# Fitting a minibinder to an ASCH domain

A tyrosine near the end of the target chain offers a broad aromatic landmark on the binding site. The target is an ASCH domain-containing protein from Pseudomonadota, and the binder is an 88-residue minibinder. All structures and outcomes here are computed, so they are plausible predictions that no experiment has checked.

Target sequence: MADELGQLVLAGIKCATAGSVWSYESSGKGVPKPGDLSVVTDANDIPLCIIETVQVDVMPFSAVSEEFAATEGEGDGSLDYWRKVHVDFFTRECESSGRRFSQDMLLACERFRVVYPREAGTRTA

Starting binder: MRTLELRFIASRANSRAAEYVALFLRDEGLRVRVVYLDRRGRELPDPEAKRRYAAEIRLYVEVRDEEGADLVRRSNAQVRRSLRHGFR

Predicted starting complex, target first:
Amino acid sequence: MADELGQLVLAGIKCATAGSVWSYESSGKGVPKPGDLSVVTDANDIPLCIIETVQVDVMPFSAVSEEFAATEGEGDGSLDYWRKVHVDFFTRECESSGRRFSQDMLLACERFRVVYPREAGTRTA
Amino acid sequence: MRTLELRFIASRANSRAAEYVALFLRDEGLRVRVVYLDRRGRELPDPEAKRRYAAEIRLYVEVRDEEGADLVRRSNAQVRRSLRHGFR
């Protein structure tokens, strides 16, 4: 399951990710910015690819679009799937930090592209 | 053409990420030296010392010529696990 997300990135199916703004800020890293490079690893910290952040949009959870959910590419790519999975995820994240999930919580919706290896991230279908 | 220095605070995870970034930059045609630092920012001359330090990953490419400048402006490179606990 965990390895699956990295493989979706390599296959060019997963081209976006969303995280809570407060989580990014409390970690000390800040919200990603266009041009940032990140190494995507598997669960054992083995590098899979390098991605470049292309765009970041901050919006409430409730405002995430069908188009963004499809770009994130998880499950069947639908907004219904995206909302189900992310309600569960953000609820657990909030509880672990003494917060409550809210439809109004701000997300950083990040779009990215794979820049290395050269053929990774290219959809053939 | 100058050699870019990829400087980072040594740890096992940081070393893997830094070496991987070096592969990418070399594939782009840049000469890259990987420089391991202790937590105070001093170079570690002993390869075994690289394994002793753990730190939050921050990867910097110091600009040595025009080809490196655009990467430095964009490259607050961070290690991202395919499994971010925050996704699942």

The binder begins with its first helix lying across that tyrosine, the target's Tyr116, and its fourth strand paired with the target's backbone at Val39 and Thr41. Each design makes two mutations in the parent sequence, meaning the best binder so far. Mutated residues always belong to the binder.

## 1. Positions 21 and 78

With isoleucine in place of Val21 and arginine in place of Gln78, predicted affinity stays level with the parent sequence. Ile21, in the first helix, reaches the target's Val39 more fully. Arg78, in a loop, keeps its backbone pairing and adds hydrogen bonds to the backbone of target Lys29 and Gly30. Extra contacts need not bring a gain, and neither mutation is kept.

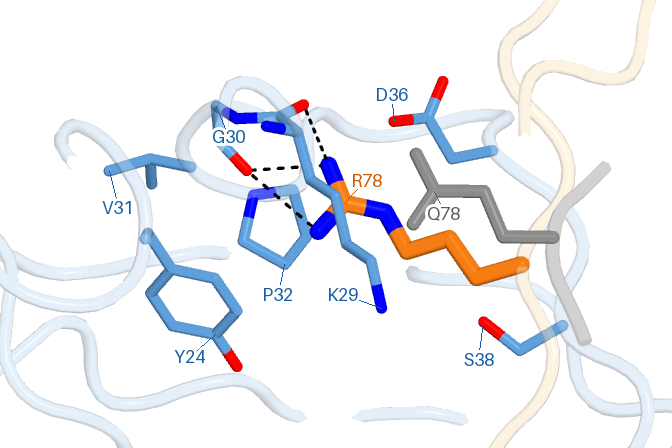
Arginine (orange) in place of Gln78 (gray), with target residues including Lys29, Gly30 and Pro32 in blue. In every panel, a dashed line is a polar contact in that particular model; some don't hold up in repeat predictions, and the text doesn't count them.

## 2. Positions 78 and 82

Arginine in place of Gln78 with aspartate in place of Ser82 amounts to a neutral change in the prediction. Arg78 now also forms a salt bridge with the target's Asp36, while Asp82, in the fourth strand, loses serine's hydrogen bonds to target Thr41. The two effects may cancel, or both may be small. The parent sequence stands.

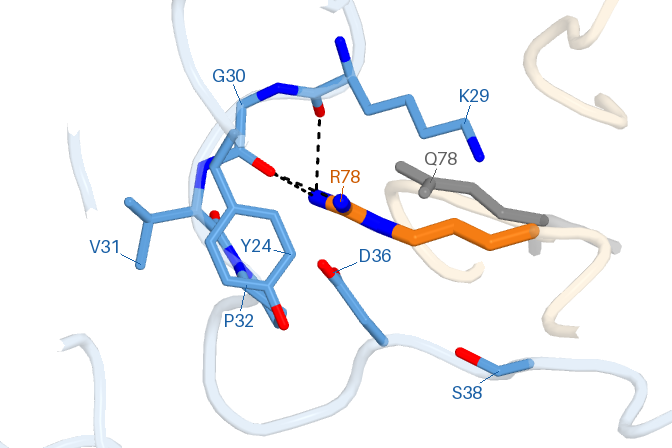
Arginine in place of Gln78, with the target's Lys29, Pro32, Asp36 and Ser38.

## 3. Positions 16 and 20

Introduced into the parent sequence, isoleucine in place of Arg16 and threonine in place of Tyr20 produce a large loss in predicted binding. Arg16 had hydrogen-bonded to the backbone of target Asn44, and Tyr20 had covered the target's Pro47 to Ile50 and Tyr116. The mutant cannot be placed reliably, so its contacts are unknown. These shorter, beta-branched residues may both reach less far and suit the first helix less well. Both are discarded.

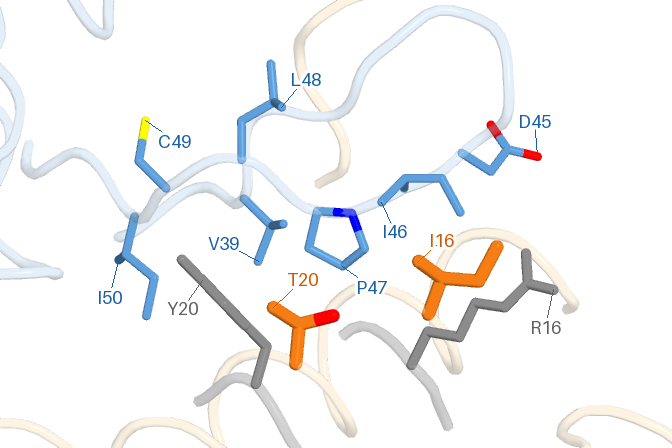
Isoleucine in place of Arg16 and threonine in place of Tyr20, with the target's Val39 and Asp45 to Ile50.

## 4. Positions 20 and 77

Phenylalanine in place of Tyr20, together with leucine in place of Ala77, greatly stabilizes the modelled complex. Phe20 gives up a hydrogen bond to the backbone of target Leu48 but covers the same largely nonpolar patch. In the loop, Leu77 rests against the target's Leu37, which alanine only grazed. The binder's Phe24 and Arg74 also engage that leucine, and Arg74 bonds to the backbone of target Gly35.

Better burial of nonpolar surface is a plausible cause, though the credit cannot be divided between the mutations. This design becomes the parent sequence.

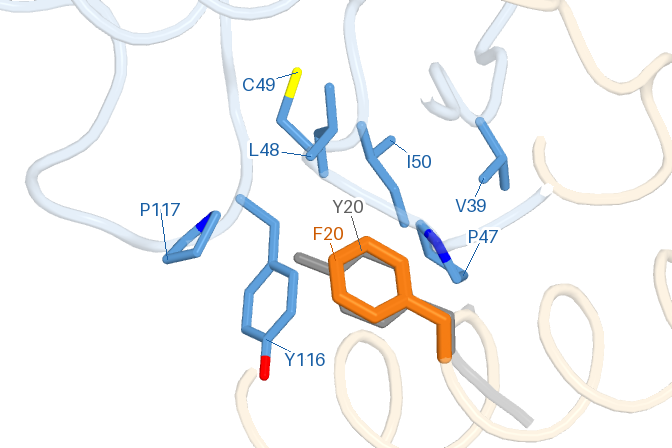
Phenylalanine in place of Tyr20, with the target's Pro47, Leu48, Cys49, Ile50 and Tyr116.

## 5. Positions 24 and 80

If tyrosine were put in place of Phe24 and isoleucine in place of Arg80, predicted binding would be much the same. Tyr24, in the first helix, still meets the target's Ile50, Val115 and Tyr116 but leaves Leu37. Ile80 loses its backbone pairing and arginine's salt bridge to target Glu110. Small gains elsewhere may compensate, but the contacts do not clearly explain this tolerance. Neither mutation is retained.

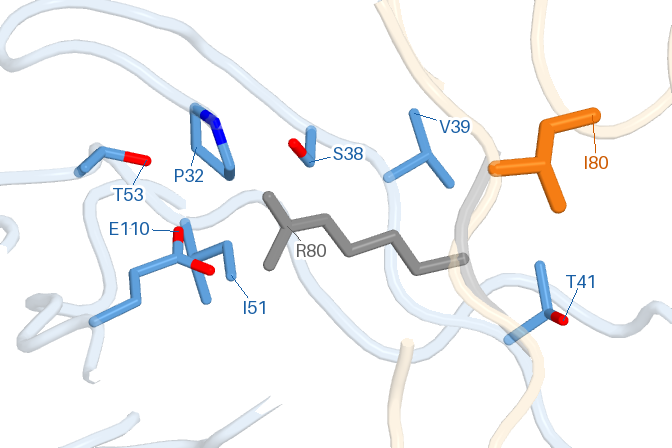
Isoleucine in place of Arg80, with the target's Ser38, Val39, Thr41 and Glu110.

## 6. Positions 13 and 88

The variant with glutamate in place of Ala13 and leucine in place of Arg88 is essentially unchanged in predicted binding. Glu13, in the first helix, brings a negative charge close to the target's Asp45. At the chain's end, Leu88 finds the target's His86 and Phe89, where arginine made only glancing contact. Repulsion may offset the added nonpolar contact, and the parent sequence stays.

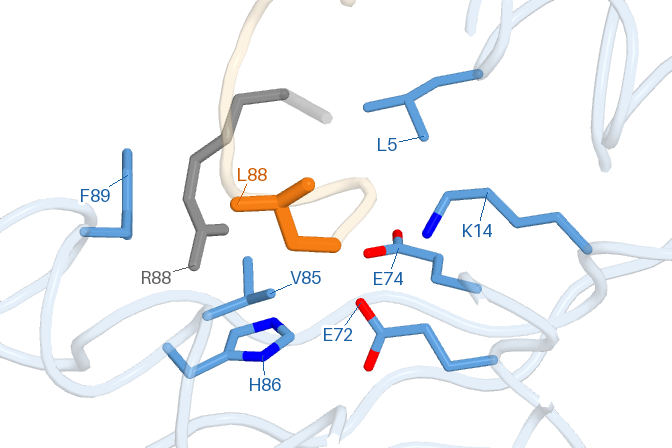
Leucine in place of Arg88, with the old binder overlaid on the new pose, near the target's Val85, His86 and Phe89.

## 7. Positions 24 and 77

For the variant with methionine in place of Phe24 and arginine in place of Leu77, computed affinity holds steady. Flexible, nonpolar Met24 keeps the target's Ile50 and Tyr116 but lets go of Leu37 and Val115. Arg77 trades contact with target Leu37 for hydrogen bonds to the backbone of Lys29 and Gly30. This loop position seems able to use polar partners too. The parent sequence is unchanged.

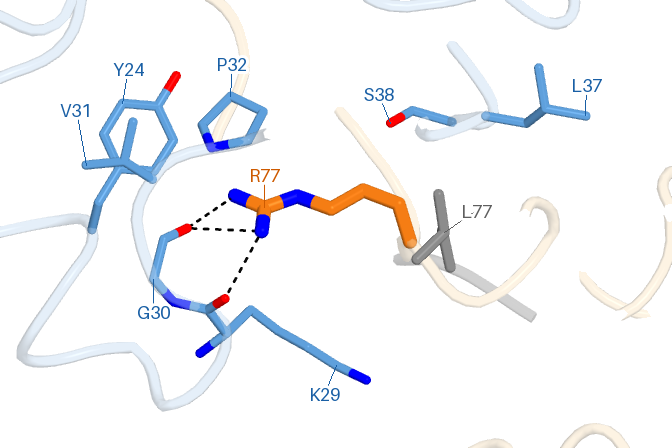
Arginine in place of Leu77, with the target's Lys29, Gly30, Leu37 and Ser38.

## 8. Positions 64 and 77

Glutamate in place of Arg64 with proline in place of Leu77 comes out neutral in the prediction. Loop position 64 makes no lasting contact with the target in either charge state. Pro77 gives up the target's Leu37 and finds no substitute, which suggests that this one contact is dispensable. Neither mutation is carried forward.

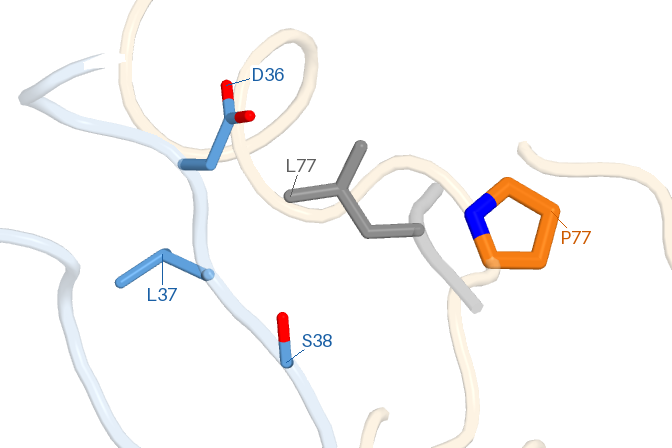
Proline in place of Leu77, with the target's Asp36, Leu37 and Ser38.

## 9. Positions 78 and 82

Introducing serine in place of Gln78 and threonine in place of Ser82 produces no net change in predicted binding. Ser78 leaves the target's Lys29 and pairs with the backbone of Val39. Thr82 preserves a small hydroxyl side chain and the pairing with target Thr41, while touching Leu5 and Gly6. Such conservative chemistry appears to fit without adding much, and the parent sequence remains.

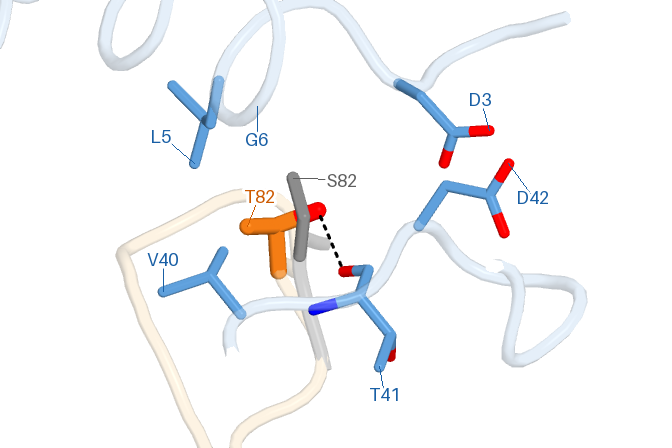
Threonine in place of Ser82, with the target's Leu5, Gly6 and Thr41.

## 10. Positions 74 and 80

Glutamate in place of Arg74, together with tyrosine in place of Arg80, strongly destabilizes the modelled complex. Arg74, in the third helix, had bonded to the backbone of target Gly35 and Leu37 and formed a salt bridge with Glu52. Its replacement keeps only a contact with target Leu37. Tyr80 loses the strand pairing and the bridge to target Glu110, and the binder shifts.

Design 5 tolerated the loss of Arg80, so charge reversal at position 74 is the likelier cause, though tyrosine's bulk could contribute. Both mutations are dropped.

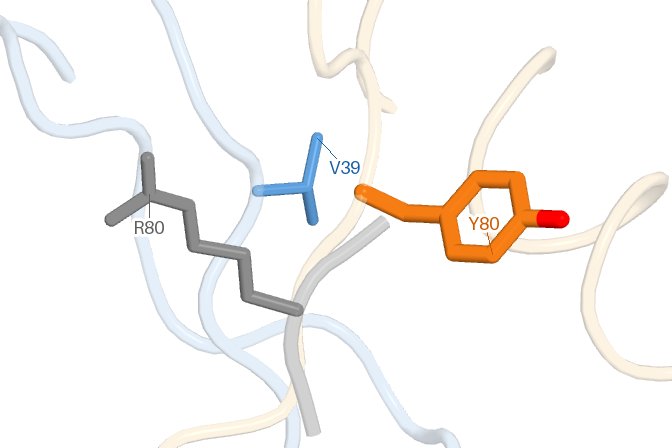
Tyrosine in place of Arg80, with the old binder overlaid on the new pose, near the target's Val39.

## 11. Positions 20 and 71

With leucine in place of Phe20 and tyrosine in place of Leu71, predicted binding would be badly compromised. Leu20 retains most of the patch but no longer reaches the target's Leu48. In the third helix, Leu71 had brushed target Leu37, whereas Tyr71 makes no consistent contact, and the binder's Arg74 loses its backbone bond to that leucine. A flat ring may fill the patch better, or Tyr71 may disturb its helix. The parent sequence stands.

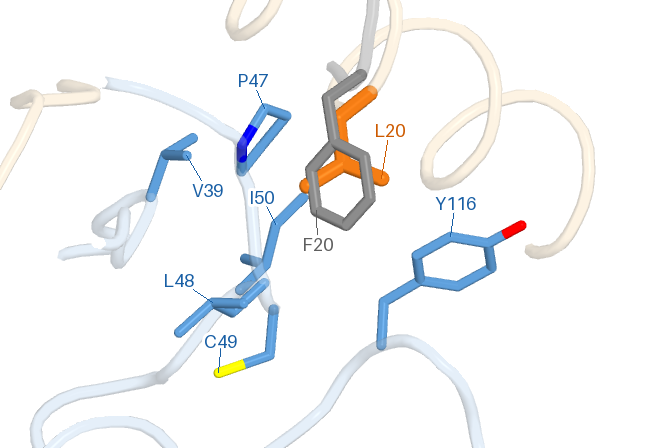
Leucine in place of Phe20, with the target's Pro47 to Ile50 and Tyr116.

## 12. Positions 77 and 84

In predicted binding, the variant with tyrosine in place of Leu77 and isoleucine in place of Arg84 is level with the parent sequence. Tyr77 spans the target's Leu37 and Ile50, but the binder's Phe24 loses Leu37, so one ring may simply substitute for another. Loop position 84 only skims target Leu5 with either side chain. Neither mutation is kept.

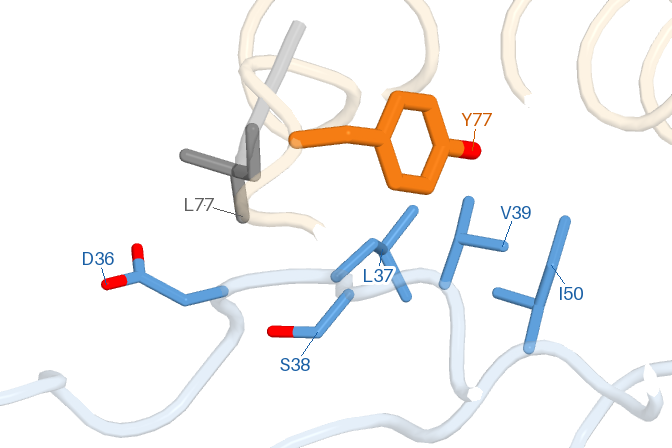
Tyrosine in place of Leu77, with the target's Leu37, Val39 and Ile50.

## 13. Positions 28 and 82

With arginine in place of Glu28 and tyrosine in place of Ser82, predicted affinity falls sharply. Glu28, in the first helix, lay loosely by the target's Arg118, and Arg28 makes no stable contact. Tyr82 keeps its pairing with target Thr41 and presses against Ala2, Leu5 and Gly6. Meanwhile, the binder's Asp27 and Arg74 lose hydrogen bonds to target Arg118 and Gly35, respectively. Charge repulsion or a ring too large for its space could be responsible. The design is set aside.

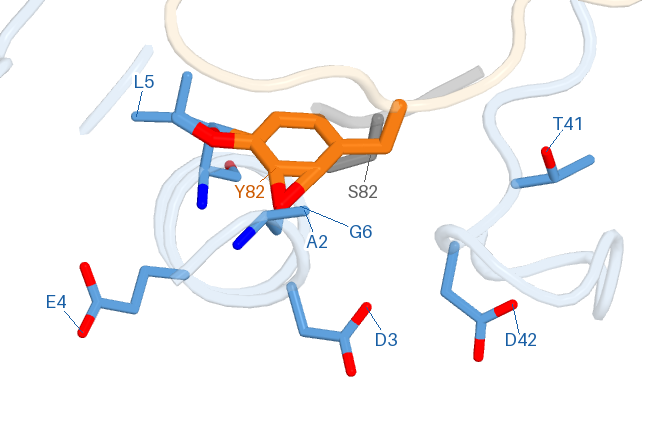
Tyrosine in place of Ser82, with the target's Ala2, Leu5, Gly6 and Thr41.

## 14. Positions 74 and 77

Lysine in place of Arg74 with alanine in place of Leu77 is a large predicted setback. Lys74 holds none of arginine's contacts, Ala77 scarcely reaches the target's Leu37, and the binder shifts. Since proline was tolerated at position 77, suspicion falls mainly on position 74. Positive charge alone may not replace arginine's longer reach and multiple hydrogen-bond donors. Neither mutation is adopted.

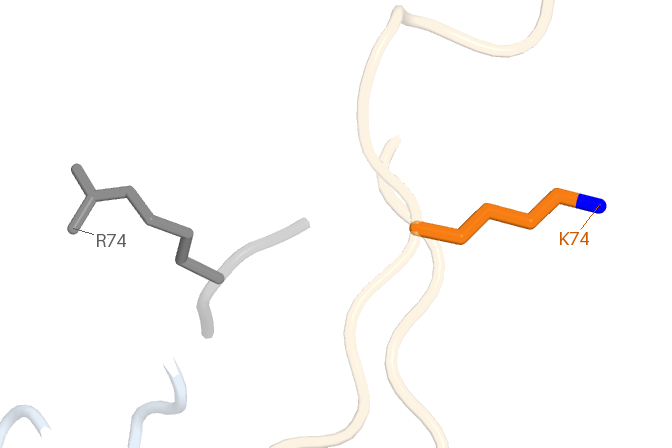
Lysine in place of Arg74, with the old binder overlaid on the new pose and no target residue near enough to draw.

## 15. Positions 16 and 74

Introduced together, asparagine in place of Arg16 and leucine in place of Arg74 produce a steep loss in computed binding. The shorter Asn16 bonds to the backbone of target Asp45 instead of Asn44 and loses Ile46. Leu74 cannot form a salt bridge and has no persistent contact with the target. This fits a need for arginine at position 74, although position 16 may share the blame. The parent sequence keeps both arginines.

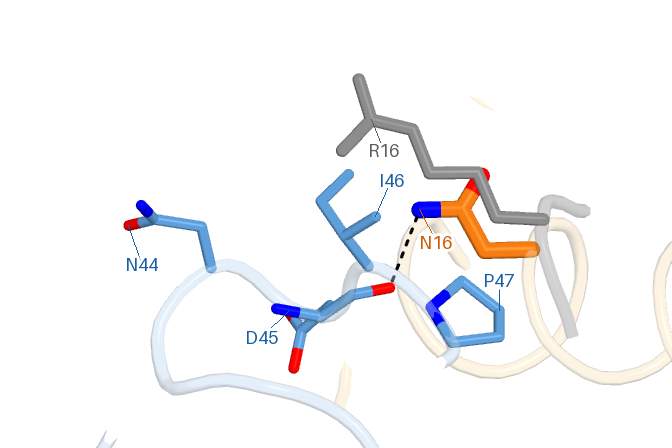
Asparagine in place of Arg16, with the target's Asn44, Asp45, Ile46 and Pro47.

## 16. Positions 13 and 77

Histidine in place of Ala13, together with methionine in place of Leu77, leaves the modelled complex about as stable as before. His13 meets the target's Asp45, as alanine did. Met77 spreads over target Leu37, Ser38, Val39 and Ile50, but the binder's Arg74 and Phe24 each give up some contact. The interface seems rearranged with no net benefit, and the parent sequence stays.

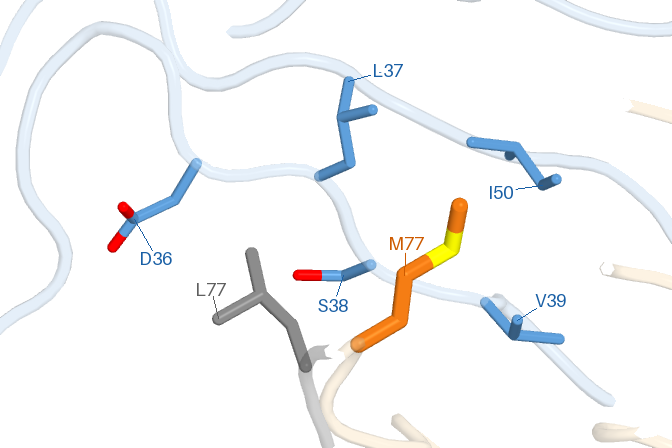
Methionine in place of Leu77, with the target's Leu37, Ser38, Val39 and Ile50.

## 17. Positions 75 and 78

With isoleucine in place of Ser75 and asparagine in place of Gln78, predicted binding would be improved. In the loop, Ile75 lays a nonpolar side chain on the target's Leu37, which serine hardly reached, while Asn78 keeps glutamine's contact with target Lys29. The binder's Leu77 leaves that leucine, but Leu71 moves against it and Asn76 pairs with its backbone. A snugger fit there is a reasonable explanation, though neither mutation is tested alone. Both are kept.

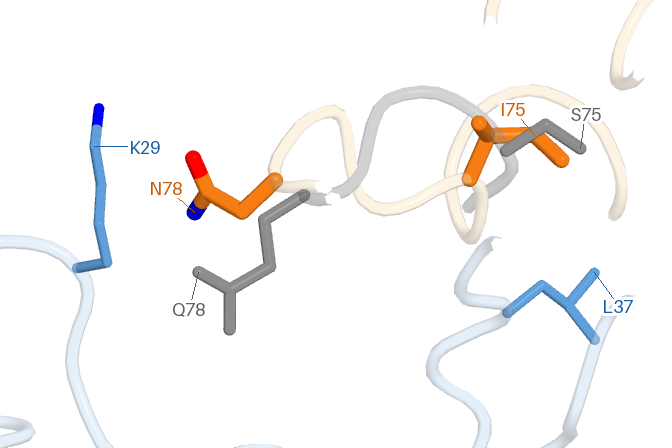
Isoleucine in place of Ser75 and asparagine in place of Gln78, with the target's Lys29 and Leu37.

## What the predictions favor

Design 17 is the best overall, carrying Phe20, Ile75, Leu77 and Asn78. It is predicted to bind far better than the starting binder, with a confidently modelled interface.

Final binder: MRTLELRFIASRANSRAAEFVALFLRDEGLRVRVVYLDRRGRELPDPEAKRRYAAEIRLYVEVRDEEGADLVRRINLNVRRSLRHGFR

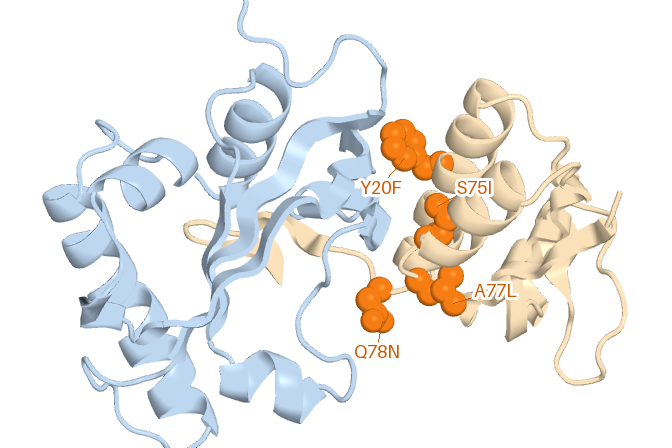
The whole final complex, with the target in pale blue, the binder in pale orange and side chains that differ from the start as orange spheres.

The predictions favor an aromatic ring at binder position 20, over the target's Pro47 to Ile50 and Tyr116, and a large, mostly nonpolar neighbor at 24. They also favor nonpolar cover for target Leu37, which both improved designs add and which the binder's Leu71 and Ile75 help supply.

Among polar contacts, the best case is for binder Arg74, facing target Gly35 and Glu52, since every design replacing it fares far worse. Arg16 is also worth keeping beside target Asn44. The binder's fourth strand pairs with target Val39 and Thr41, with a small residue such as serine or threonine fitting position 82. Binder positions 13, 77 and 78 accept varied chemistry.

Because mutations come in pairs, the cautions are inferences. The predictions argue against replacing the binder's Arg74 or Arg16, shrinking its ring at 20, putting tyrosine at 71 or 82, and placing a positive charge at 28 near the target's Arg118.